# Substitution notes on an antibody Fv against a bacterial decarboxylase

## The chemical problem at this site

The target was 4-carboxymuconolactone decarboxylase from Bacteria, an enzyme of aromatic-compound breakdown. The binder was an antibody Fv with two chains, VH and VL. Every structure here was modelled, and whether each change helped or hurt binding was predicted by computation, never confirmed by measurement.

The site mixed opposite charges at close range. Acidic Glu93, Asp94, Glu95 and Asp132 lay near basic Lys60, Arg87 and Lys135, so a charged side chain that suited one target residue could sit badly beside the next. Exposed helix and loop backbone also offered hydrogen bonds to a binder that came close enough.

Target sequence: MTDSPLRVKGREMRRKLVGKAYADRLDKEVYDDPVMEKFGELTQEMLFGTLWSRPGIDLKTRTLVCVVSDTATGRFPELKVHIRFARNHGWTEDELVEVLLHLLGYLGAPLVREALIAAREVFAELHAESGDTPK

Starting design, VH then VL: VH: EVQLVESGGGLVQPGGSLRLSCAASGFNIEYNEFSWVRQAPGKGLEWVSLIVIGGEENYADSVKGRFIISRDNSKNTLYLQMNSLRAEDTAVYYCARLNNNRYISVWGQGTTVTVSS VL: DIQLTQSPSFLSASVGDRVTITCRASQGIINKLAWYQQKPGKAPKLLIYGVSNLLSGVPSRFSGSGSGTEFKLTISSLQPEDFATYYCQQLYSRSSLTFGQGTRLEIK

Backbone model:
Amino acid sequence: MTDSPLRVKGREMRRKLVGKAYADRLDKEVYDDPVMEKFGELTQEMLFGTLWSRPGIDLKTRTLVCVVSDTATGRFPELKVHIRFARNHGWTEDELVEVLLHLLGYLGAPLVREALIAAREVFAELHAESGDTPK
Amino acid sequence: EVQLVESGGGLVQPGGSLRLSCAASGFNIEYNEFSWVRQAPGKGLEWVSLIVIGGEENYADSVKGRFIISRDNSKNTLYLQMNSLRAEDTAVYYCARLNNNRYISVWGQGTTVTVSS
Amino acid sequence: DIQLTQSPSFLSASVGDRVTITCRASQGIINKLAWYQQKPGKAPKLLIYGVSNLLSGVPSRFSGSGSGTEFKLTISSLQPEDFATYYCQQLYSRSSLTFGQGTRLEIK
Repeated sequence: MTDSPLRVKGREMRRKLVGKAYADRLDKEVYDDPVMEKFGELTQEMLFGTLWSRPGIDLKTRTLVCVVSDTATGRFPELKVHIRFARNHGWTEDELVEVLLHLLGYLGAPLVREALIAAREVFAELHAESGDTPK
Repeated sequence: EVQLVESGGGLVQPGGSLRLSCAASGFNIEYNEFSWVRQAPGKGLEWVSLIVIGGEENYADSVKGRFIISRDNSKNTLYLQMNSLRAEDTAVYYCARLNNNRYISVWGQGTTVTVSS
Repeated sequence: DIQLTQSPSFLSASVGDRVTITCRASQGIINKLAWYQQKPGKAPKLLIYGVSNLLSGVPSRFSGSGSGTEFKLTISSLQPEDFATYYCQQLYSRSSLTFGQGTRLEIK
């Protein structure tokens, strides 16, 4: 598929959400594949070029929607991606832990436990990338 | 050996422009959040600007529309473009790295900006 | 914007004294408060984060307390190296990570 204006916009938004270096690595390691290329093209247009580009609520809020949705549906690999979005776009680690803890009252302990484990893994990845591990 | 080193301060006339640089070493700026914080002579600390990892910017009301925070990942350098400078912008300007909960984990040494006729 | 008001603005004290500095926020900030120390001619340094957590290497004579809108920094037995200016900072609002006006602690 050629690079439509919507695809270009979507590519820019995706790189903004997940980080340029992380997006480049995914493109090389995951999406440079005949199956994943089609998925990547459609999602860059439909999700990142369209949904994520809508006005009305800010990026910080949109990332929270995804974190809660992934937790509620048990989609922990996707939760890790969206926690990275959230960390990149204004959510602190302590705030995200509080979000997940709040879901204990609504989703129950097994889902929240797995979500907290996924979050800890992403926090460790981001610490390694940043070179900062203050208490 | 994590360091932030500011440069580009100096004397400038009201209405002028100046660009501050903040060179980072020992870590990659792309994966980090930053603030500029200033301190007028004999005064307290004033937060100026924030840039998050994803690139969203925030500014104090006193500088909105006049100052632009940016970064160049290839040079591992953060910038503050200051336009339409006023006497009240006279201060030492600190570059600051924020940790994962927004506490300032690393401060630069500061660079002095003087806005005077 | 969230305003932070420190009291007192100036404090004169002797070595060995117990000193308390108060920071009041114009609205609730939960536990999103930090304390910094700055000596003349130096950049500030972080002492306490999250109201009460001492940064590694900060002497145990420093402590932080408070909640909601009122927070305190306490130095239990003042030492000569503690004469400096102290700032609180709120971290609740991303759009204005404001500082208190500062408290200058001077030797009596």

Residues are numbered sequentially along each chain, not by an antibody scheme. In the starting model, VH Arg97 formed a salt bridge with target Asp132, and VH Arg102 formed one with target Glu95. VH Asn100 and Asn101 hydrogen-bonded around target Glu93 and Asp94, while VH Ile53 packed against target Asn88. This design was the first running best.

## VH p.Asn58Ser

This substitution lay in CDR-H2, where VH Asn58 had no steady contact with the target. The mutant outperformed the running best in silico and replaced it. Ser58 made no steady contact either, so the interface does not explain the gain.

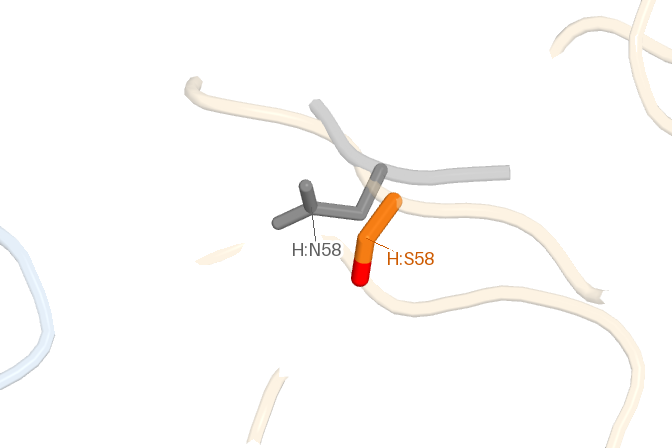
VH p.Asn58Ser, with the old side chain in gray and the new one in orange; no target residue (blue) is close enough to be drawn. Dashes in these pictures mark polar contacts in a single prediction; the discussion ignores those that don't recur across predictions.

## VH p.Val52His

VH Val52, also in CDR-H2, only grazed target Asn88, His89 and Gly90. The substitution put a polar aromatic ring in place of a small apolar side chain. In silico, the mutant underperformed the running best by a wide margin and was dropped. The model no longer placed the antibody with confidence, so there were no new contacts to read. A polar ring may simply have been a poor replacement for an apolar side chain here.

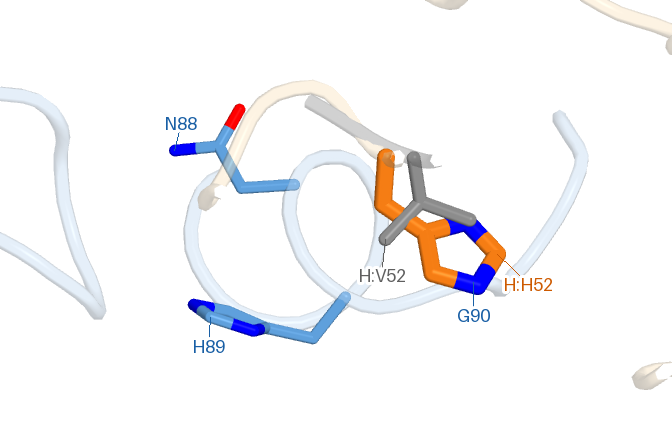
VH p.Val52His beside target Asn88, His89 and Gly90.

## VH p.Ile53Leu with VH p.Asn100Asp

Two substitutions were made together. VH Ile53 in CDR-H2 packed on target Asn88. VH Asn100 in CDR-H3 packed on target Glu93 and His127, and its side chain hydrogen-bonded to both; its backbone also paired with that of Glu93. This mutant, too, fell far short of the running best in silico, and the running best stood. No reliable pose remained. Asp100 would have brought a negative charge towards acidic Glu93, a plausible source of trouble, but the pairing leaves the share of each substitution unknown.

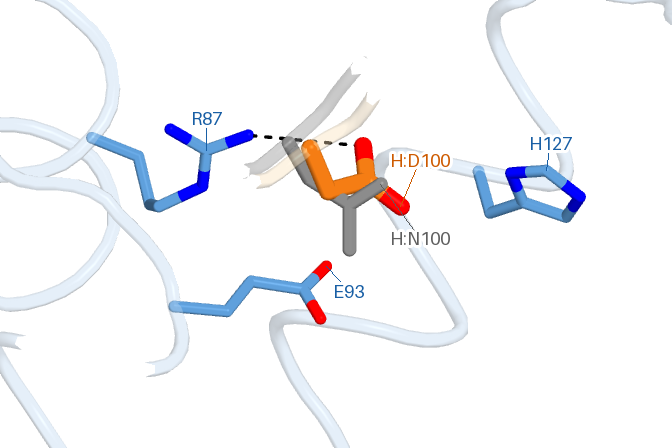
VH p.Asn100Asp beside target Arg87, Glu93 and His127.

## VH p.Asn101Ser

VH Asn101 in CDR-H3 used its side chain to hydrogen-bond to the backbone of target Glu93 and Asp94, and to the side chain of Asp94, against which it also packed. Serine is polar too, but shorter. The mutant underperformed in silico, and heavily, so the running best was kept. With no dependable pose, the lost contacts could not be traced one by one; the shorter side chain may not have spanned the same set of partners.

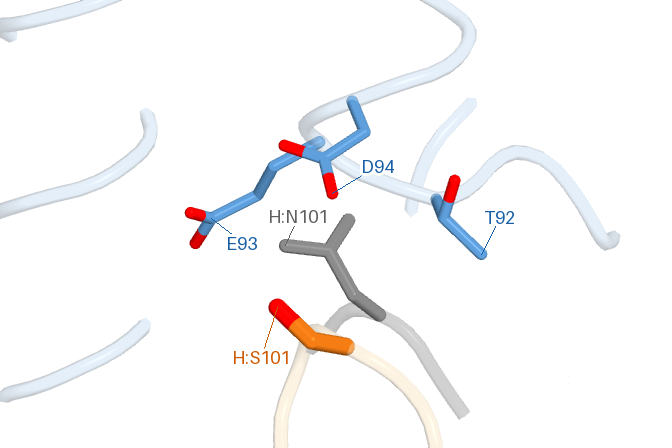
VH p.Asn101Ser beside target Thr92, Glu93 and Asp94.

## VH p.Val52Leu with VH p.Asn100Ser

This pair returned to two positions already described. VH Val52 still grazed target Asn88, His89 and Gly90, and VH Asn100 still bonded to target Glu93 and His127. The double mutant outperformed the running best in silico and took its place. Leu52 now packed on target His89. Ser100 kept the backbone pairing and a side-chain hydrogen bond with Glu93 but gave up His127. Elsewhere, VL Lys32 gained a salt bridge with target Glu95. Fuller apolar contact from Leu52 may have helped, though the two substitutions were not separated.

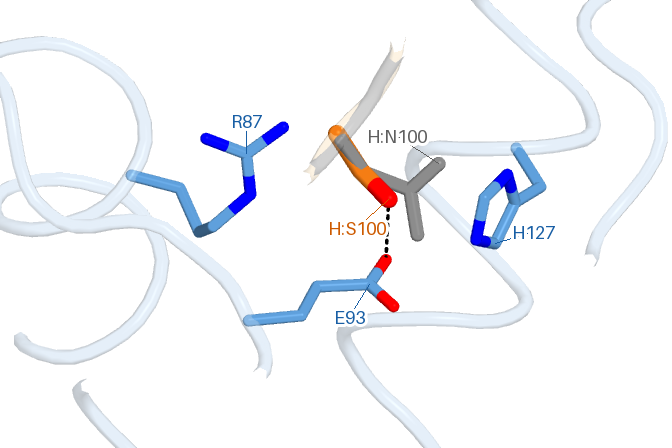
VH p.Asn100Ser beside target Arg87, Glu93 and His127.

## VH p.Asn101Glu

Here the Asn101 side chain, with its bonds to target Glu93 and Asp94, was exchanged for a longer, negatively charged one. In silico the mutant drew level with the running best, which was therefore retained. Glu101 kept hydrogen bonds to the backbone of Glu93 and Asp94, added one to Thr92, and formed a salt bridge with target Lys135. It also placed its negative charge close to those of Glu93 and Asp94. The new attraction and the new repulsion may roughly have cancelled.

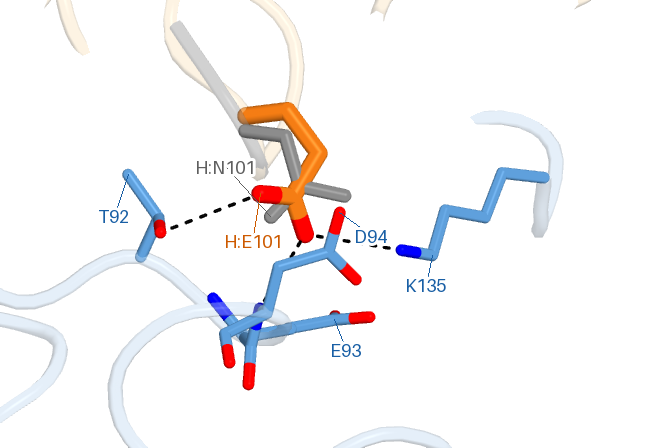
VH p.Asn101Glu beside target Thr92, Glu93, Asp94 and Lys135.

## VH p.Ile53Thr with VH p.Asn99Lys

VH Ile53 packed on target Asn88, and VH Asn99 in CDR-H3 came only marginally near target Asp132. The substitutions made the first side chain more polar and gave the second a positive charge. The outcome was a large loss: the mutant underperformed in silico and was not carried forward. Its pose was too uncertain to interpret. Losing apolar surface at position 53 is one possible cause, but Lys99 changed at the same time and cannot be excluded.

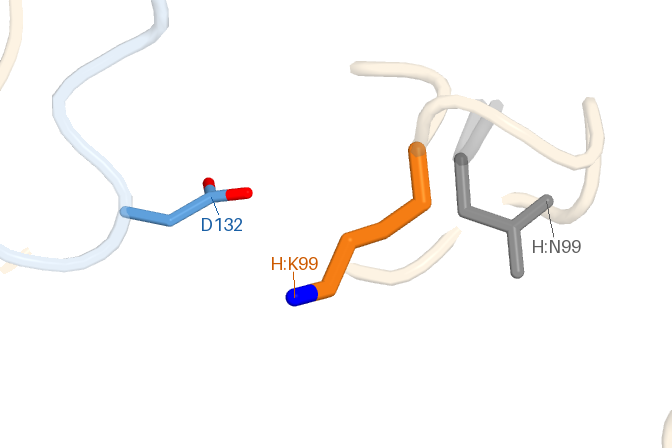
VH p.Asn99Lys beside target Asp132.

## VH p.Asn101Lys

A positive charge was now tried at VH position 101, where Asn101 bonded to target Glu93 and Asp94. On charge alone, lysine might look well matched to two acids. The mutant nevertheless underperformed by a large margin in silico, leaving the running best in place. Without a confident pose, the contacts cannot say why; attraction between opposite charges was evidently not enough in the prediction.

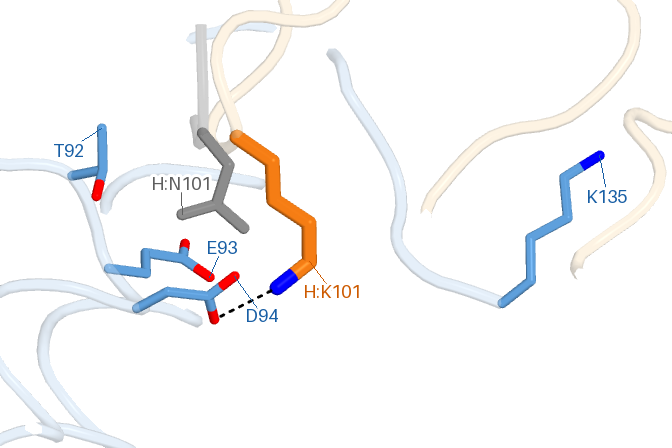
VH p.Asn101Lys beside target Thr92, Glu93, Asp94 and Lys135.

## VL p.Arg94Ser

VL Arg94 in CDR-L3 packed on target Lys60, which put two positive charges close together. The substitution installed a small, neutral side chain. In silico this mutant outperformed the running best and became the new one. Ser94 still packed on Lys60. Since this was a single substitution, the gain belongs to it, and relief of the like-charge repulsion is a likely reason.

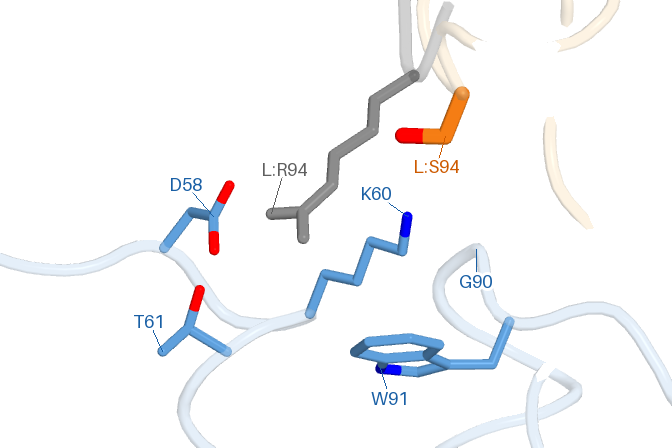
VL p.Arg94Ser beside target Asp58, Lys60, Thr61, Gly90 and Trp91.

## VH p.Tyr31Phe with VH p.Glu33Gln

Both substitutions fell in CDR-H1. VH Tyr31 packed on target Glu129 and Ser130, and VH Glu33 lay at the edge of contact with target Arg87. The double mutant was predicted to bind better, outperforming the running best in silico and succeeding it. Phe31 packed on Ala21 as well as Glu129 and Ser130, while Gln33 stayed as peripheral as Glu33 had been. The added apolar contact with Ala21 may have contributed, but neither substitution was tested alone.

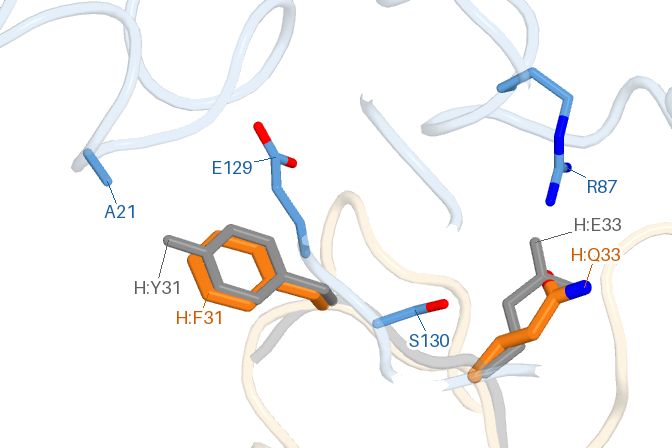
VH p.Tyr31Phe and VH p.Glu33Gln beside target Ala21, Arg87, Glu129 and Ser130.

## VH p.Ser100Tyr with VL p.Tyr49Asn

In the running best, VH Ser100 paired backbone to backbone with target Glu93, hydrogen-bonded to it through its side chain, and made a backbone hydrogen bond to Asp132. VL Tyr49, a framework residue, packed on target Lys135. The mutant neither outperformed nor underperformed in silico, so the running best was unchanged. Tyr100 kept both backbone interactions and spread over Glu93, His127, Asp132 and Pro134, but lost the side-chain bond to Glu93. Asn49 had no steady contact. Wider aromatic packing may have offset these losses.

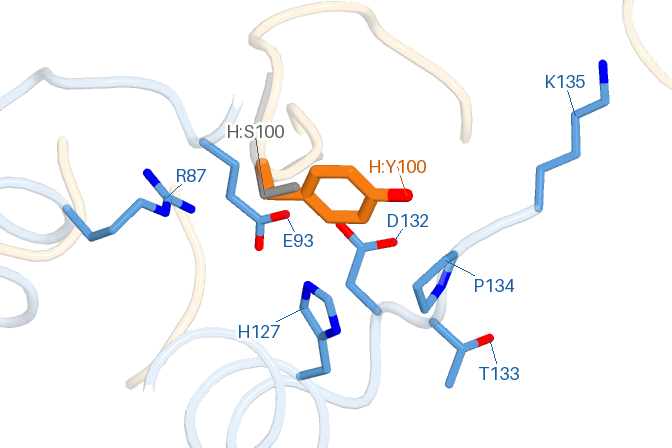
VH p.Ser100Tyr beside target Arg87, Glu93, His127, Asp132, Thr133, Pro134 and Lys135.

## VH p.Ser100Thr

This substitution added one methyl group to VH Ser100, with its bonds to target Glu93 and Asp132. Small as the change was, the mutant underperformed in silico by a clear margin, and the running best held. Thr100 packed on Arg87 and Glu93 and kept the backbone pairing with Glu93. The side-chain bond to Glu93 and the backbone bond to Asp132 were gone, as was VL Tyr49's packing on Lys135. The extra bulk may have disturbed a close polar fit.

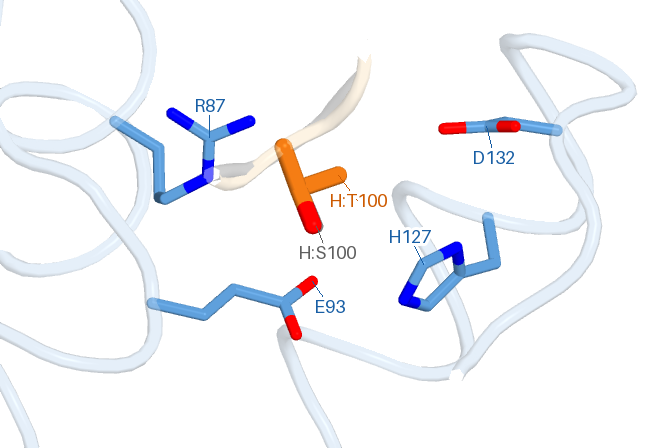
VH p.Ser100Thr beside target Arg87, Glu93, His127 and Asp132.

## VH p.Phe27Tyr with VH p.Asn101Tyr

VH Phe27 in CDR-H1 skimmed target Ser130. VH Asn101 packed on target Thr92 and Asp94 and kept its hydrogen bonds to Asp94 and to the backbone of Glu93 and Asp94. The double mutant underperformed the running best in silico by a large margin and was set aside. Tyr27 gained packing on Ser130 and Gly131, and VL Lys32 gained a salt bridge with Asp94. Tyr101, however, replaced Asn101's bonds with a single one to Glu93. That loss may have outweighed the gains, although the pair was never split.

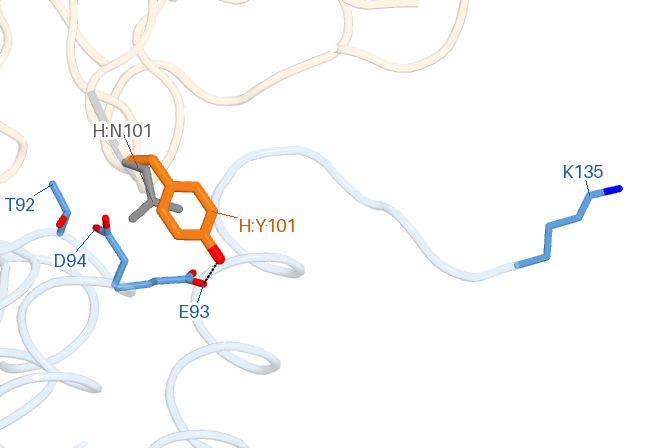
VH p.Asn101Tyr beside target Thr92, Glu93, Asp94 and Lys135.

## VH p.Ser100Ile

The substitution replaced VH Ser100, still bonded to target Glu93 and Asp132, with a bulkier, wholly apolar side chain. The mutant underperformed far below the running best in silico and was rejected. Ile100 packed on Arg87 and Glu93 but made none of Ser100's hydrogen bonds. VH Phe31's packing on Ser130, VH Arg97's salt bridge with Asp132 and VH Asn101's bond to Asp94 also disappeared. An isoleucine side chain cannot hydrogen-bond, which probably suited this polar spot poorly.

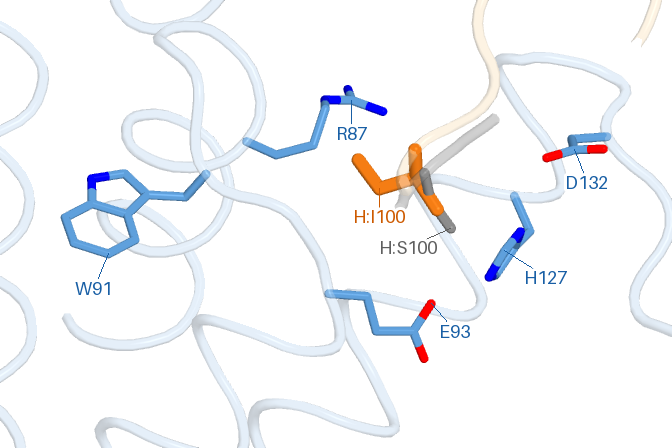
VH p.Ser100Ile beside target Arg87, Trp91, Glu93, His127 and Asp132.

## The overall best design

The overall best was the mutant that introduced VH Phe31 and Gln33. It also carried VH Leu52, Ser58 and Ser100 and VL Ser94, and it far outperformed the starting design in silico.

Overall best design, VH then VL: VH: EVQLVESGGGLVQPGGSLRLSCAASGFNIEFNQFSWVRQAPGKGLEWVSLILIGGEESYADSVKGRFIISRDNSKNTLYLQMNSLRAEDTAVYYCARLNSNRYISVWGQGTTVTVSS VL: DIQLTQSPSFLSASVGDRVTITCRASQGIINKLAWYQQKPGKAPKLLIYGVSNLLSGVPSRFSGSGSGTEFKLTISSLQPEDFATYYCQQLYSSSSLTFGQGTRLEIK

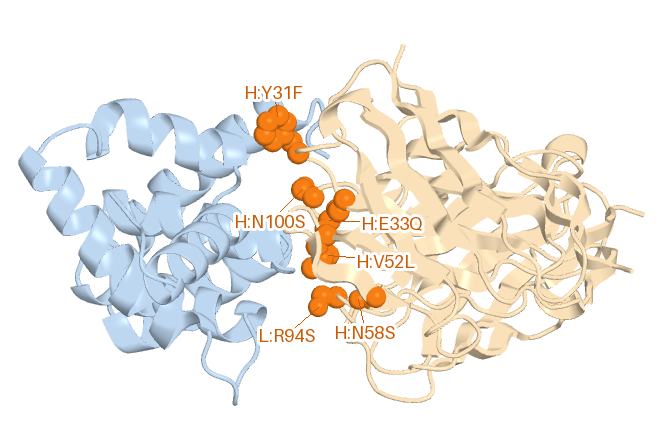
The whole modelled complex, with the target in pale blue, the binder in pale orange, and the side chains that differ from the start as orange spheres.

## What this target wants from a binder

The predictions favored a polar CDR-H3 core. VH position 100 was best served by a small serine that bonded to target Glu93; threonine and isoleucine did worse, while tyrosine broke even alongside a VL change. At VH position 101, asparagine worked and glutamate matched it, but serine and lysine failed badly, as did tyrosine in a pair. Neither polarity nor positive charge alone was enough there.

Around the core, apolar side chains were favored at VH positions 31 and 52, though phenylalanine and leucine each arrived with a second substitution. Ile53 is best kept, with some doubt, because both replacements were tested in pairs. Positive charge appeared useful where it met an acid, as in VH Arg97 with Asp132, VH Arg102 with Glu95 and VL Lys32 with Glu95, but none of these residues was itself varied. Near target Lys60, the predictions favored avoiding positive charge: neutral VL Ser94 was the clearest single lesson. The gain from VH Ser58 remains unexplained by contacts.